The target is heavy metal-associated isoprenylated plant protein 26, from Pentapetalae.

Target sequence: MSGKYCCMVMRLNIDCNGCCRKVRRILLNMKEIETHGIDKQHYRVSVCGRFRPSDVAIKMRKKMNRRVEILEILEFDSTNEQIEDRLVLVA

Starting minibinder sequence: SQRVAARFLFKVLGLIREFERVAREGRGLERRLRRIGRKLTREKRRAKRRTDDERFRKMQRIIRVFFMDTISNYDVDMALRIRRLLYRFL

The predicted pose of the binder on its target:
């Protein structure tokens, strides 16, 4: 099954620049994540791409060895989401 | 609806990428940032009228993280300048 396009926000402790760099490195190595943003000040990471939210959260928890909480999930139905290709094309 | 939510999200993410290009190029920065801010305000108004409040706030919370990341890539002077210009349009 192809992953549905979704965006989510995770909360995790990224209280230093080293932690922030590690999170960014981890996210850049996940092919299923098409774009990401990190708000270090508020301990939030947003990701968008084709993935199951739980899978990405579990990977992040394992690689960062710290609690990860999913705060938001926004999924797009693949049968109705022709706009997904346009986000990829903007780059 | 979900189609409206998808349109708003993709349009705003595209505007964030446009902002990054404008900042990298450095020419006409204030005028071009104002234009991006007006586009953001217009898309915000359209989505707010066409999406229920809960879904709209969820989209805002997702997008805010991307904005904060982008702003954090600039020095204090540039970040403050960007926030002042965009605050009036967000």
């Amino acid at each position: 099954m192809s992953g549905k396009y979704c965006c989510m926000v995770m909360r995790l402790n990224i209280d230093c620049n080293g932690c922030c760099r590690k999170v960014r490195r981890i996210l850049l190595n996940m092919k299923e994540i098409e774009t990401h943003g990190i708000d270090k000040q508020h301990y939030r990471v947003s990701v968008c791409g084709r993935f199951r939210p739980s899978d990405v959260a579990i990977k992040m928890r394992k690689k960062m060895n710290r609690r990860v909480e999913i705060l938001e999930i926004l999924e797009f139905d693949s049968t109705n989401e022709q706009i997904e290709d346009r986000l990829v094309l903007v780059a | 609806s979900q189609r409206v939510a998808a349109r708003f999200l993709f349009k705003v993410l595209g505007l964030i990428r446009e902002f990054e290009r404008v900042a990298r190029e450095g020419r006409g920065l204030e005028r071009r940032l104002r234009r991006i801010g007006r586009k953001l305000t217009r898309e915000k108004r359209r989505a707010k009228r066409r999406t229920d409040d809960e879904r709209f706030r969820k989209m805002q919370r997702i997008i805010r993280v991307f904005f904060m990341d982008t702003i954090s890539n600039y020095d204090v002077d540039m970040a403050l300048r960007i926030r002042r210009l965009l605050y009036r349009f967000l």

All structures and effects on binding described here come from computation, not experiment.

## Candidate 1: I62→K and V65→D

Both mutations put charges on binder helix 3. I62 rests against target C7, V9 and L74, while V65 covers target G37 to D39 and R44 to S46. By the score, the candidate is far inferior to the starting design, which remains the parent sequence. No reliable bound arrangement emerges. Burying charges against the target's strands probably costs more in lost hydration than it returns.

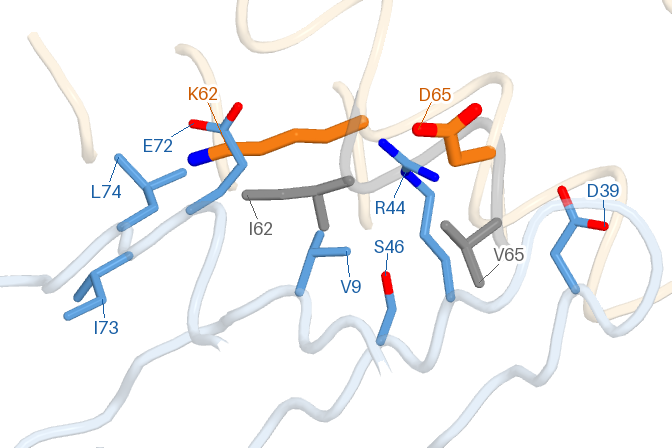
I62→K and V65→D are overlaid on the parent pose near target V9, D39, R44 and L74, with old side chains gray, new ones orange and target residues blue. Each close-up shows one of several predicted models, with close polar atoms joined by dashes; some don't hold up in repeat predictions, and the text doesn't count them.

## Candidate 2: R57→K and F66→L

In helix 3, R57 has no lasting target contact, whereas F66 spans target T35, H36, G37, S46 and C48. The pair is inferior by the score and is dropped. K57 stays uninvolved, and L66 retains only target H36 and S46. Leucine seems too short to cover the whole patch.

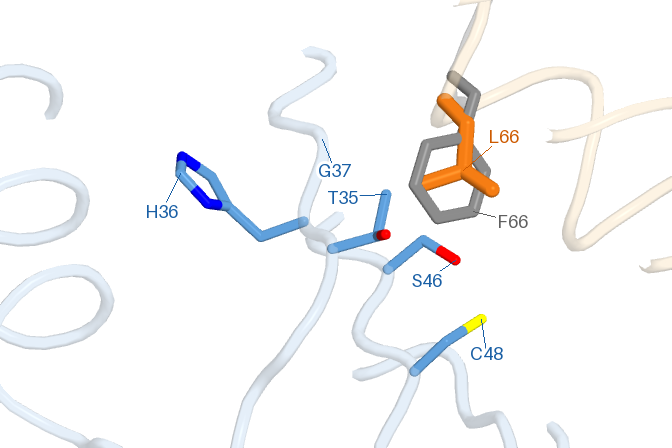
F66→L is shown with target T35, H36, G37, S46 and C48.

## Candidate 3: F10→Y and D69→W

F10, in helix 1, touches target Y5 and I83. D69, in helix 3, forms a salt bridge with target R24 and a hydrogen bond to the target I38 backbone. This candidate proves far inferior by the score and is discarded. It cannot be placed on the target with confidence. Tryptophan's bulk and missing charge are plausible causes, though Y10 may contribute.

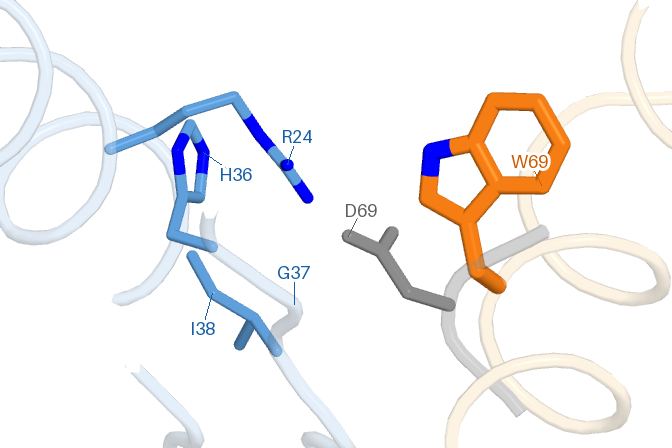
D69→W is overlaid on the parent pose beside target R24, G37 and I38.

## Candidate 4: M59→I and I82→L

M59, in helix 3, leans on target L74; I82, in helix 4, has no regular target partner. The result is superior by the score and becomes the parent sequence. I59 still meets target L74, and L82 remains outside the interface, so the contacts do not explain the gain. Either mutation might improve the binder's own packing.

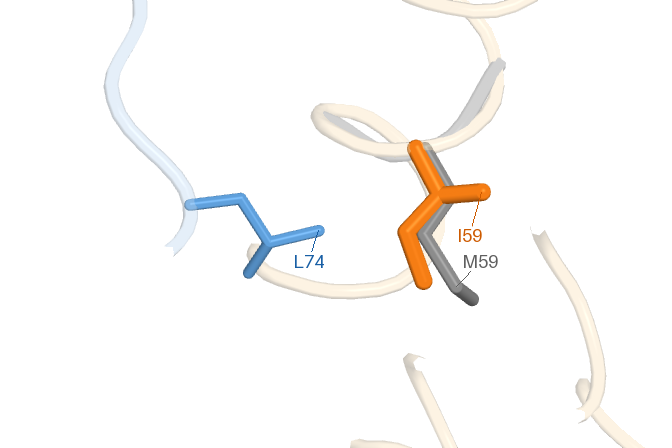
M59→I is shown beside target L74.

## Candidate 5: K11→A and K58→L

K11, in helix 1, makes no sustained target contact. K58, in helix 3, lies along target E72 and L74 and hydrogen-bonds to the target I73 backbone. The score marks this candidate as far inferior, and the parent sequence stands. The complex is too uncertain to inspect, but leucine's side chain cannot donate that hydrogen bond, which may account for part of the loss.

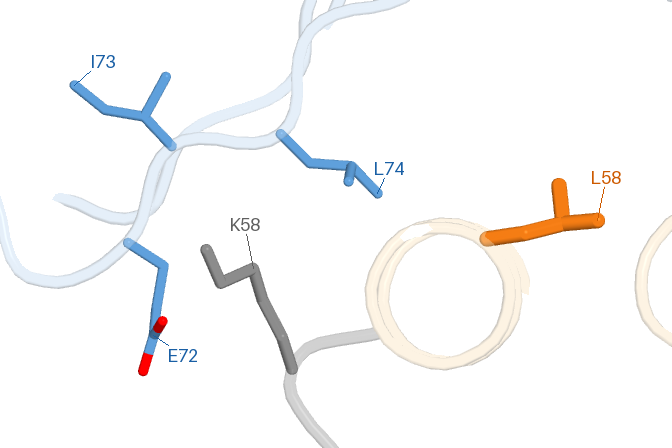
K58→L is overlaid on the parent pose near target E72, I73 and L74.

## Candidate 6: Q2→Y and I62→Q

Q2, early in helix 1, grazes target E75 and F76, while I62 sits on target C7, V9 and L74. Far inferior by the score, the candidate is set aside. It has no dependable modelled placement. A polar amide probably suits that nonpolar patch poorly, although the effect of Y2 cannot be separated.

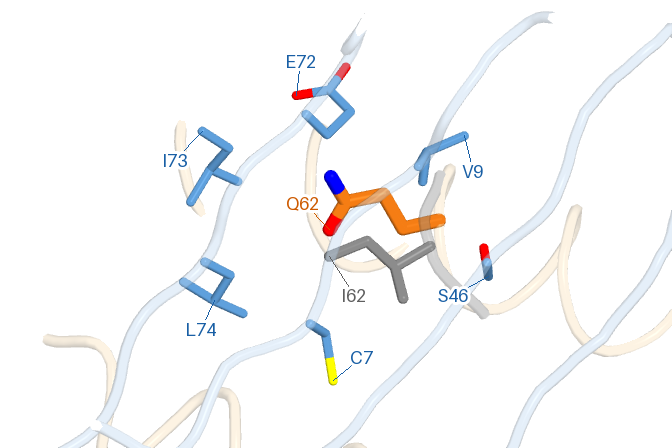
I62→Q is overlaid on the parent pose among target C7, V9, S46 and L74.

## Candidate 7: A6→L and V65→I

Two nonpolar side chains grow. A6, in helix 1, touches target F76, and V65 meets target G37, I38 and R44 to S46. The candidate is about level by the score, so the parent sequence stays. L6 adds target Y5; I65 gains target V9 and D39 but loses V45. Binder R55 settles against target L74, while binder K58 and I62 give up some packing. Gains and losses appear to cancel.

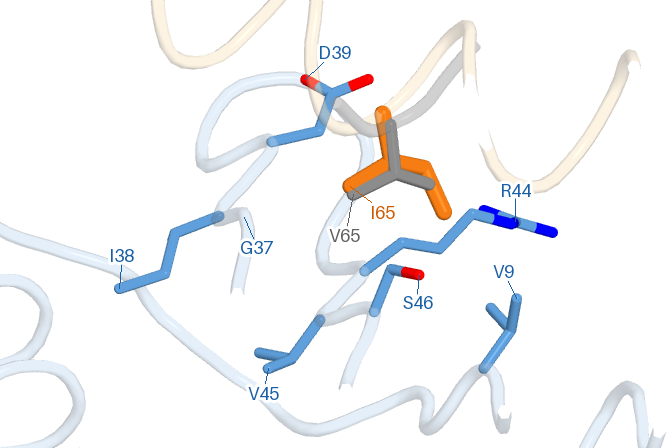
V65→I is shown with target V9, G37 to D39 and R44 to S46.

## Candidate 8: A6→E and R55→S

A6 contacts target F76, and R55, in helix 3, just brushes target L74. These mutations are inferior by the score and are not kept. E6 still meets target F76 and adds a hydrogen bond to the target D77 backbone, while S55 loses contact. The new bond may not repay the cost of bringing a carboxylate near an acidic stretch of the target, and removing arginine could compound this.

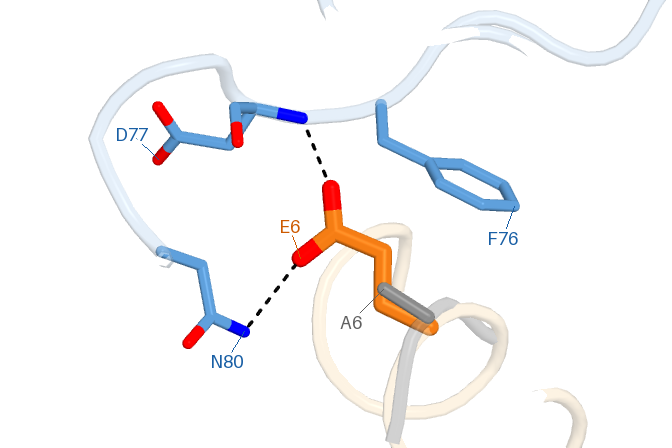
A6→E is shown near target F76, D77 and N80.

## Candidate 9: L9→F and F10→V

In the parent's helix 1, L9 touches target F76, and F10 touches target Y5 and L87. By the score the exchange is inferior, and it is abandoned. F9 reaches target C7 and C48 as well as F76, but V10 trades both former partners for target R86. Losing the aromatic contact with target Y5 may outweigh the added packing, or a ring may fit poorly at position 9.

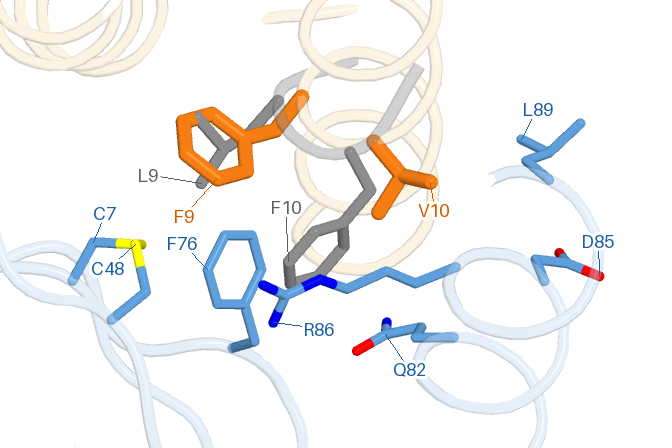
L9→F and F10→V are shown with target residues including C7, C48, F76 and R86.

## Candidate 10: K58→R and R64→H

K58 engages target E72, L74 and the I73 backbone; R64, also in helix 3, has no stable target partner. The candidate comes out inferior by the score and is dropped. R58 preserves those contacts and adds a salt bridge to target E72, while H64 skims target D39. These local contacts do not explain the decline, although binder R7 now approaches target R86 and may be repelled.

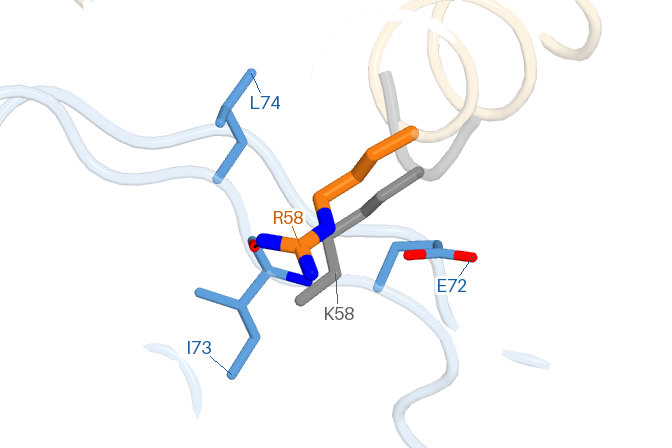
K58→R is shown beside target E72, I73 and L74.

## Candidate 11: R55→W and I59→W

Two tryptophans enter beside target L74, which R55 touches lightly and I59 more fully. The outcome is far inferior by the score, leaving the parent sequence in place. W55 lies against target L74 and F76, but W59 hardly reaches L74, and binder K58 loses its hydrogen bond to target I73. The large rings probably disturb the seating of helix 3.

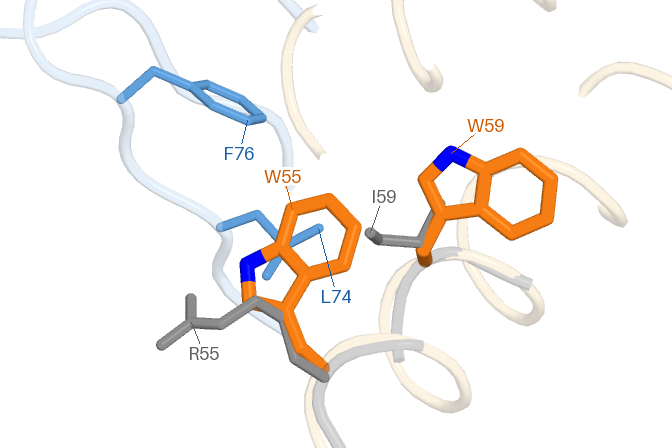
R55→W and I59→W are shown with target L74 and F76.

## Candidate 12: F10→P and F66→A

F10 meets target Y5 and L87, and F66 covers target T35 to G37, S46 and C48. Replacing both rings is far inferior by the score, and neither mutation is retained. No trustworthy complex is predicted. Proline likely disrupts helix 1, while alanine would leave most of the patch under position 66 uncovered.

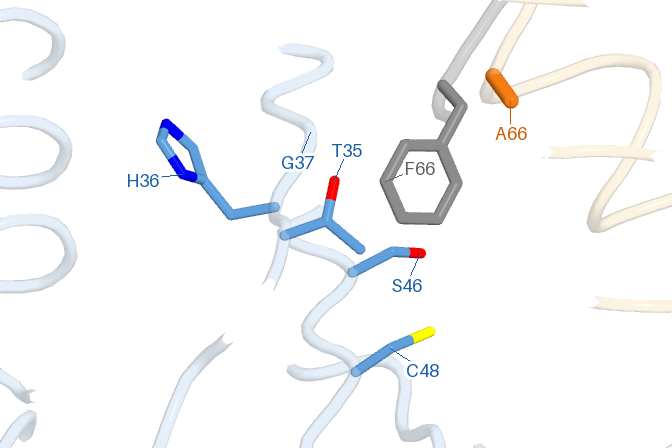
F66→A is overlaid on the parent pose near target T35 to G37, S46 and C48.

## Candidate 13: K58→V and I62→S

K58 bonds to the target I73 backbone, and I62, one turn along, covers target C7, V9 and L74. The candidate is far inferior by the score and is not adopted. Its position on the target is unresolved. Presumably valine forfeits the hydrogen bond, and serine is too small and polar to replace isoleucine.

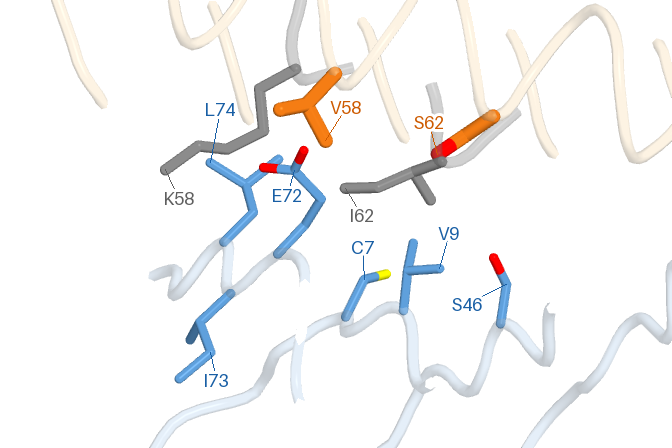
K58→V and I62→S are overlaid on the parent pose near target C7, V9, I73 and L74.

## Candidate 14: Q2→R and L9→W

Q2 lightly contacts target E75 and F76, and L9 rests on F76. Judged by the score, this pair is far inferior and is discarded. Yet R2 forms a salt bridge with target D77, W9 adds target C7 and C48, and binder R55 bonds to the target E75 backbone. Binder K58 slips off target L74. The contacts explain little of so large a decline, though crowding at position 9 would also fit candidate 9.

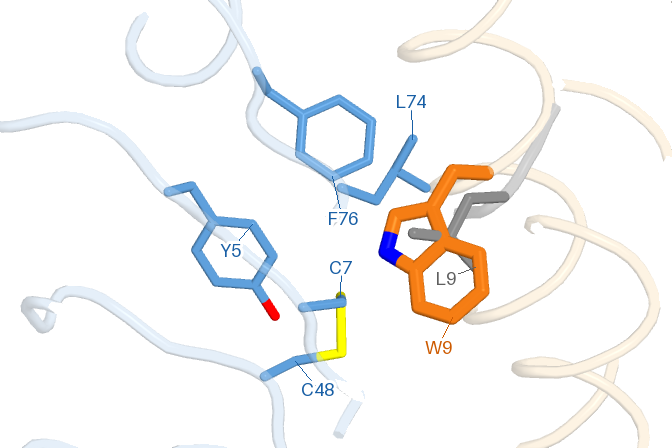
L9→W is shown among target Y5, C7, C48, L74 and F76.

## Candidate 15: E20→R and F66→M

E20, in helix 1, has no persistent target contact; F66 lies across target T35 to G37, S46 and C48. Superior by the score, this candidate becomes the parent sequence. R20 donates a hydrogen bond to the target H36 backbone. M66 exchanges target G37 for V47, and binder M68 leaves target D39. Flexible methionine keeps target T35 and C48, which leucine loses, so its reach may help, but the new hydrogen bond could equally supply the gain.

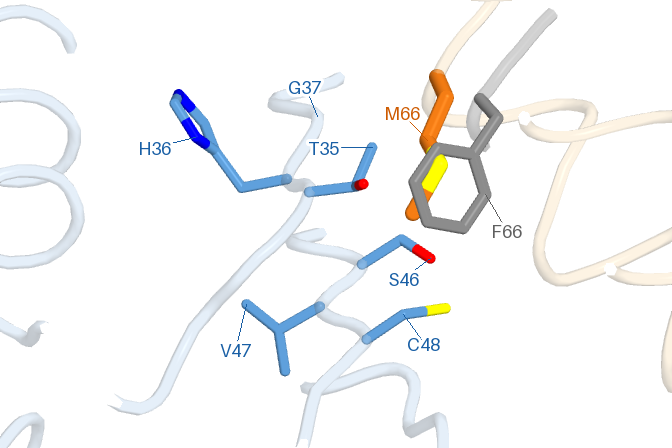
F66→M is shown with target T35 to G37 and S46 to C48.

## Candidate 16: A5→G and D69→N

A5, in helix 1, grazes target F76, while D69 pairs with target R24 and bonds to the I38 backbone. The candidate is inferior by the score, so the parent sequence holds. G5 keeps its slight contact. N69 preserves the packing and backbone bond but loses the salt bridge. This suggests that the charge matters, although glycine may also loosen helix 1.

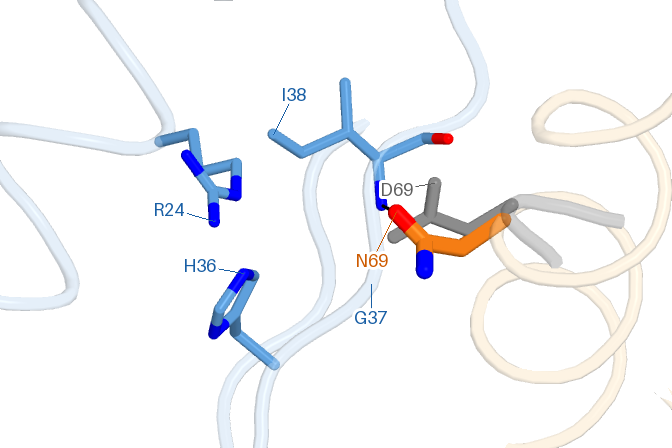
D69→N is shown beside target R24, H36, G37 and I38.

## Candidate 17: R7→A and S72→Y

R7, in helix 1, has a marginal contact with target L87, and S72, in helix 3, has no consistent one. The score is essentially unchanged, and neither mutation is carried forward. A7 is clear of the target. Y72 lies against target D39 and Q41, hydrogen-bonding to the latter, and binder Q2 bonds to the target D77 backbone. These peripheral contacts may offer little over interactions with water.

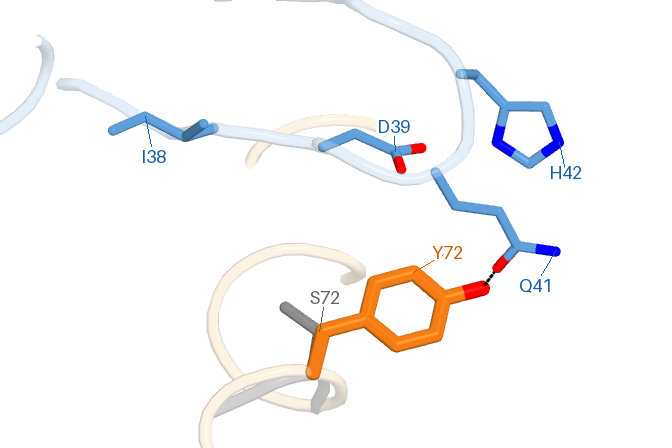
S72→Y is shown near target I38, D39, Q41 and H42.

## Candidate 18: R7→E and I62→Q

R7 brushes target L87, and I62 occupies the patch formed by target C7, V9 and L74. By the score, the candidate is far inferior and is dropped. No convincing bound structure is obtained. Glutamine at 62 now fares badly with two different companion mutations, pointing to lost hydrophobic packing as the shared cause.

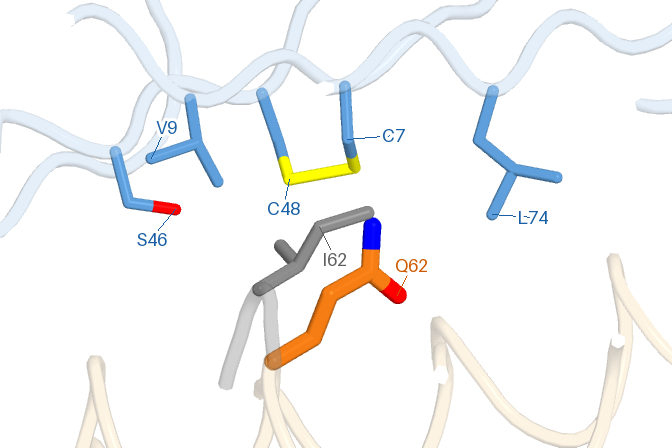
I62→Q is overlaid on the parent pose among target C7, V9, S46, C48 and L74.

## Candidate 19: K39→R and K44→Y

Both lysines belong to binder helix 2, and neither maintains contact with the target. The candidate is superior by the score and replaces the parent sequence. The new side chains also stay off the target. Elsewhere, binder M68 regains target D39, and binder K58 loses its packing against target E72. These shifts do not clearly explain the gain; an indirect effect through the binder's fold is possible.

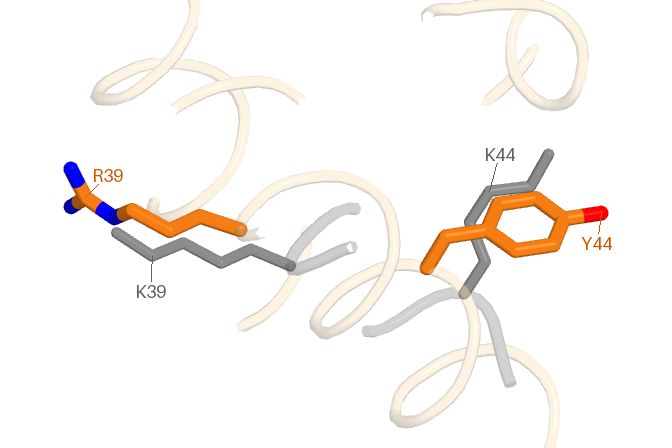
K39→R and K44→Y are shown, with no target residue near enough to draw.

## What the predictions favor

The best design overall is candidate 19, which is far superior to the start by the score and has a confidently predicted interface. It carries E20→R, K39→R, K44→Y, M59→I, F66→M and I82→L.

Final sequence: SQRVAARFLFKVLGLIREFRRVAREGRGLERRLRRIGRRLTREYRRAKRRTDDERFRKIQRIIRVMFMDTISNYDVDMALRLRRLLYRFL

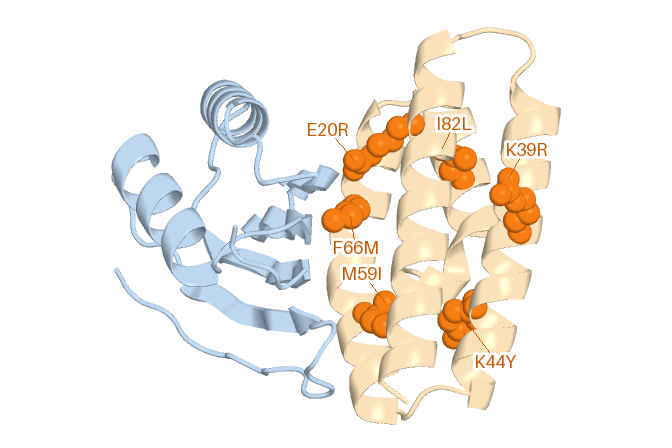
The final complex shows the target in pale blue and the binder in pale orange, with side chains changed from the start as orange spheres.

The predictions favor a row of medium-sized nonpolar side chains on binder helix 3, laid against the target's strands. I59 meets target L74, I62 covers target C7, V9 and L74, and valine or isoleucine at 65 lies over target I38 and R44. Position 66 appears to need the reach of methionine or phenylalanine to span target T35 and C48. Helix 1 adds A6 and L9 against target F76, F10 against target Y5, and L13 against target T35 and C48.

Around this core, the favored design uses charged side chains with specific partners. Binder D69 pairs with target R24, and binder R61 with target E72. Binder R20, K58 and D69 hydrogen-bond to the target backbone at H36, I73 and I38, respectively.

Because the mutations come in pairs, single-position preferences remain inferences. With that limit, the predictions disfavor polar residues at 62, a charge at 65, shorter side chains at 66, replacement of F10, K58 or D69, and large rings at 9, 55 or 59. Extra contacts alone do not ensure stronger predicted binding; the designs that fare best preserve both the nonpolar core and its polar anchors.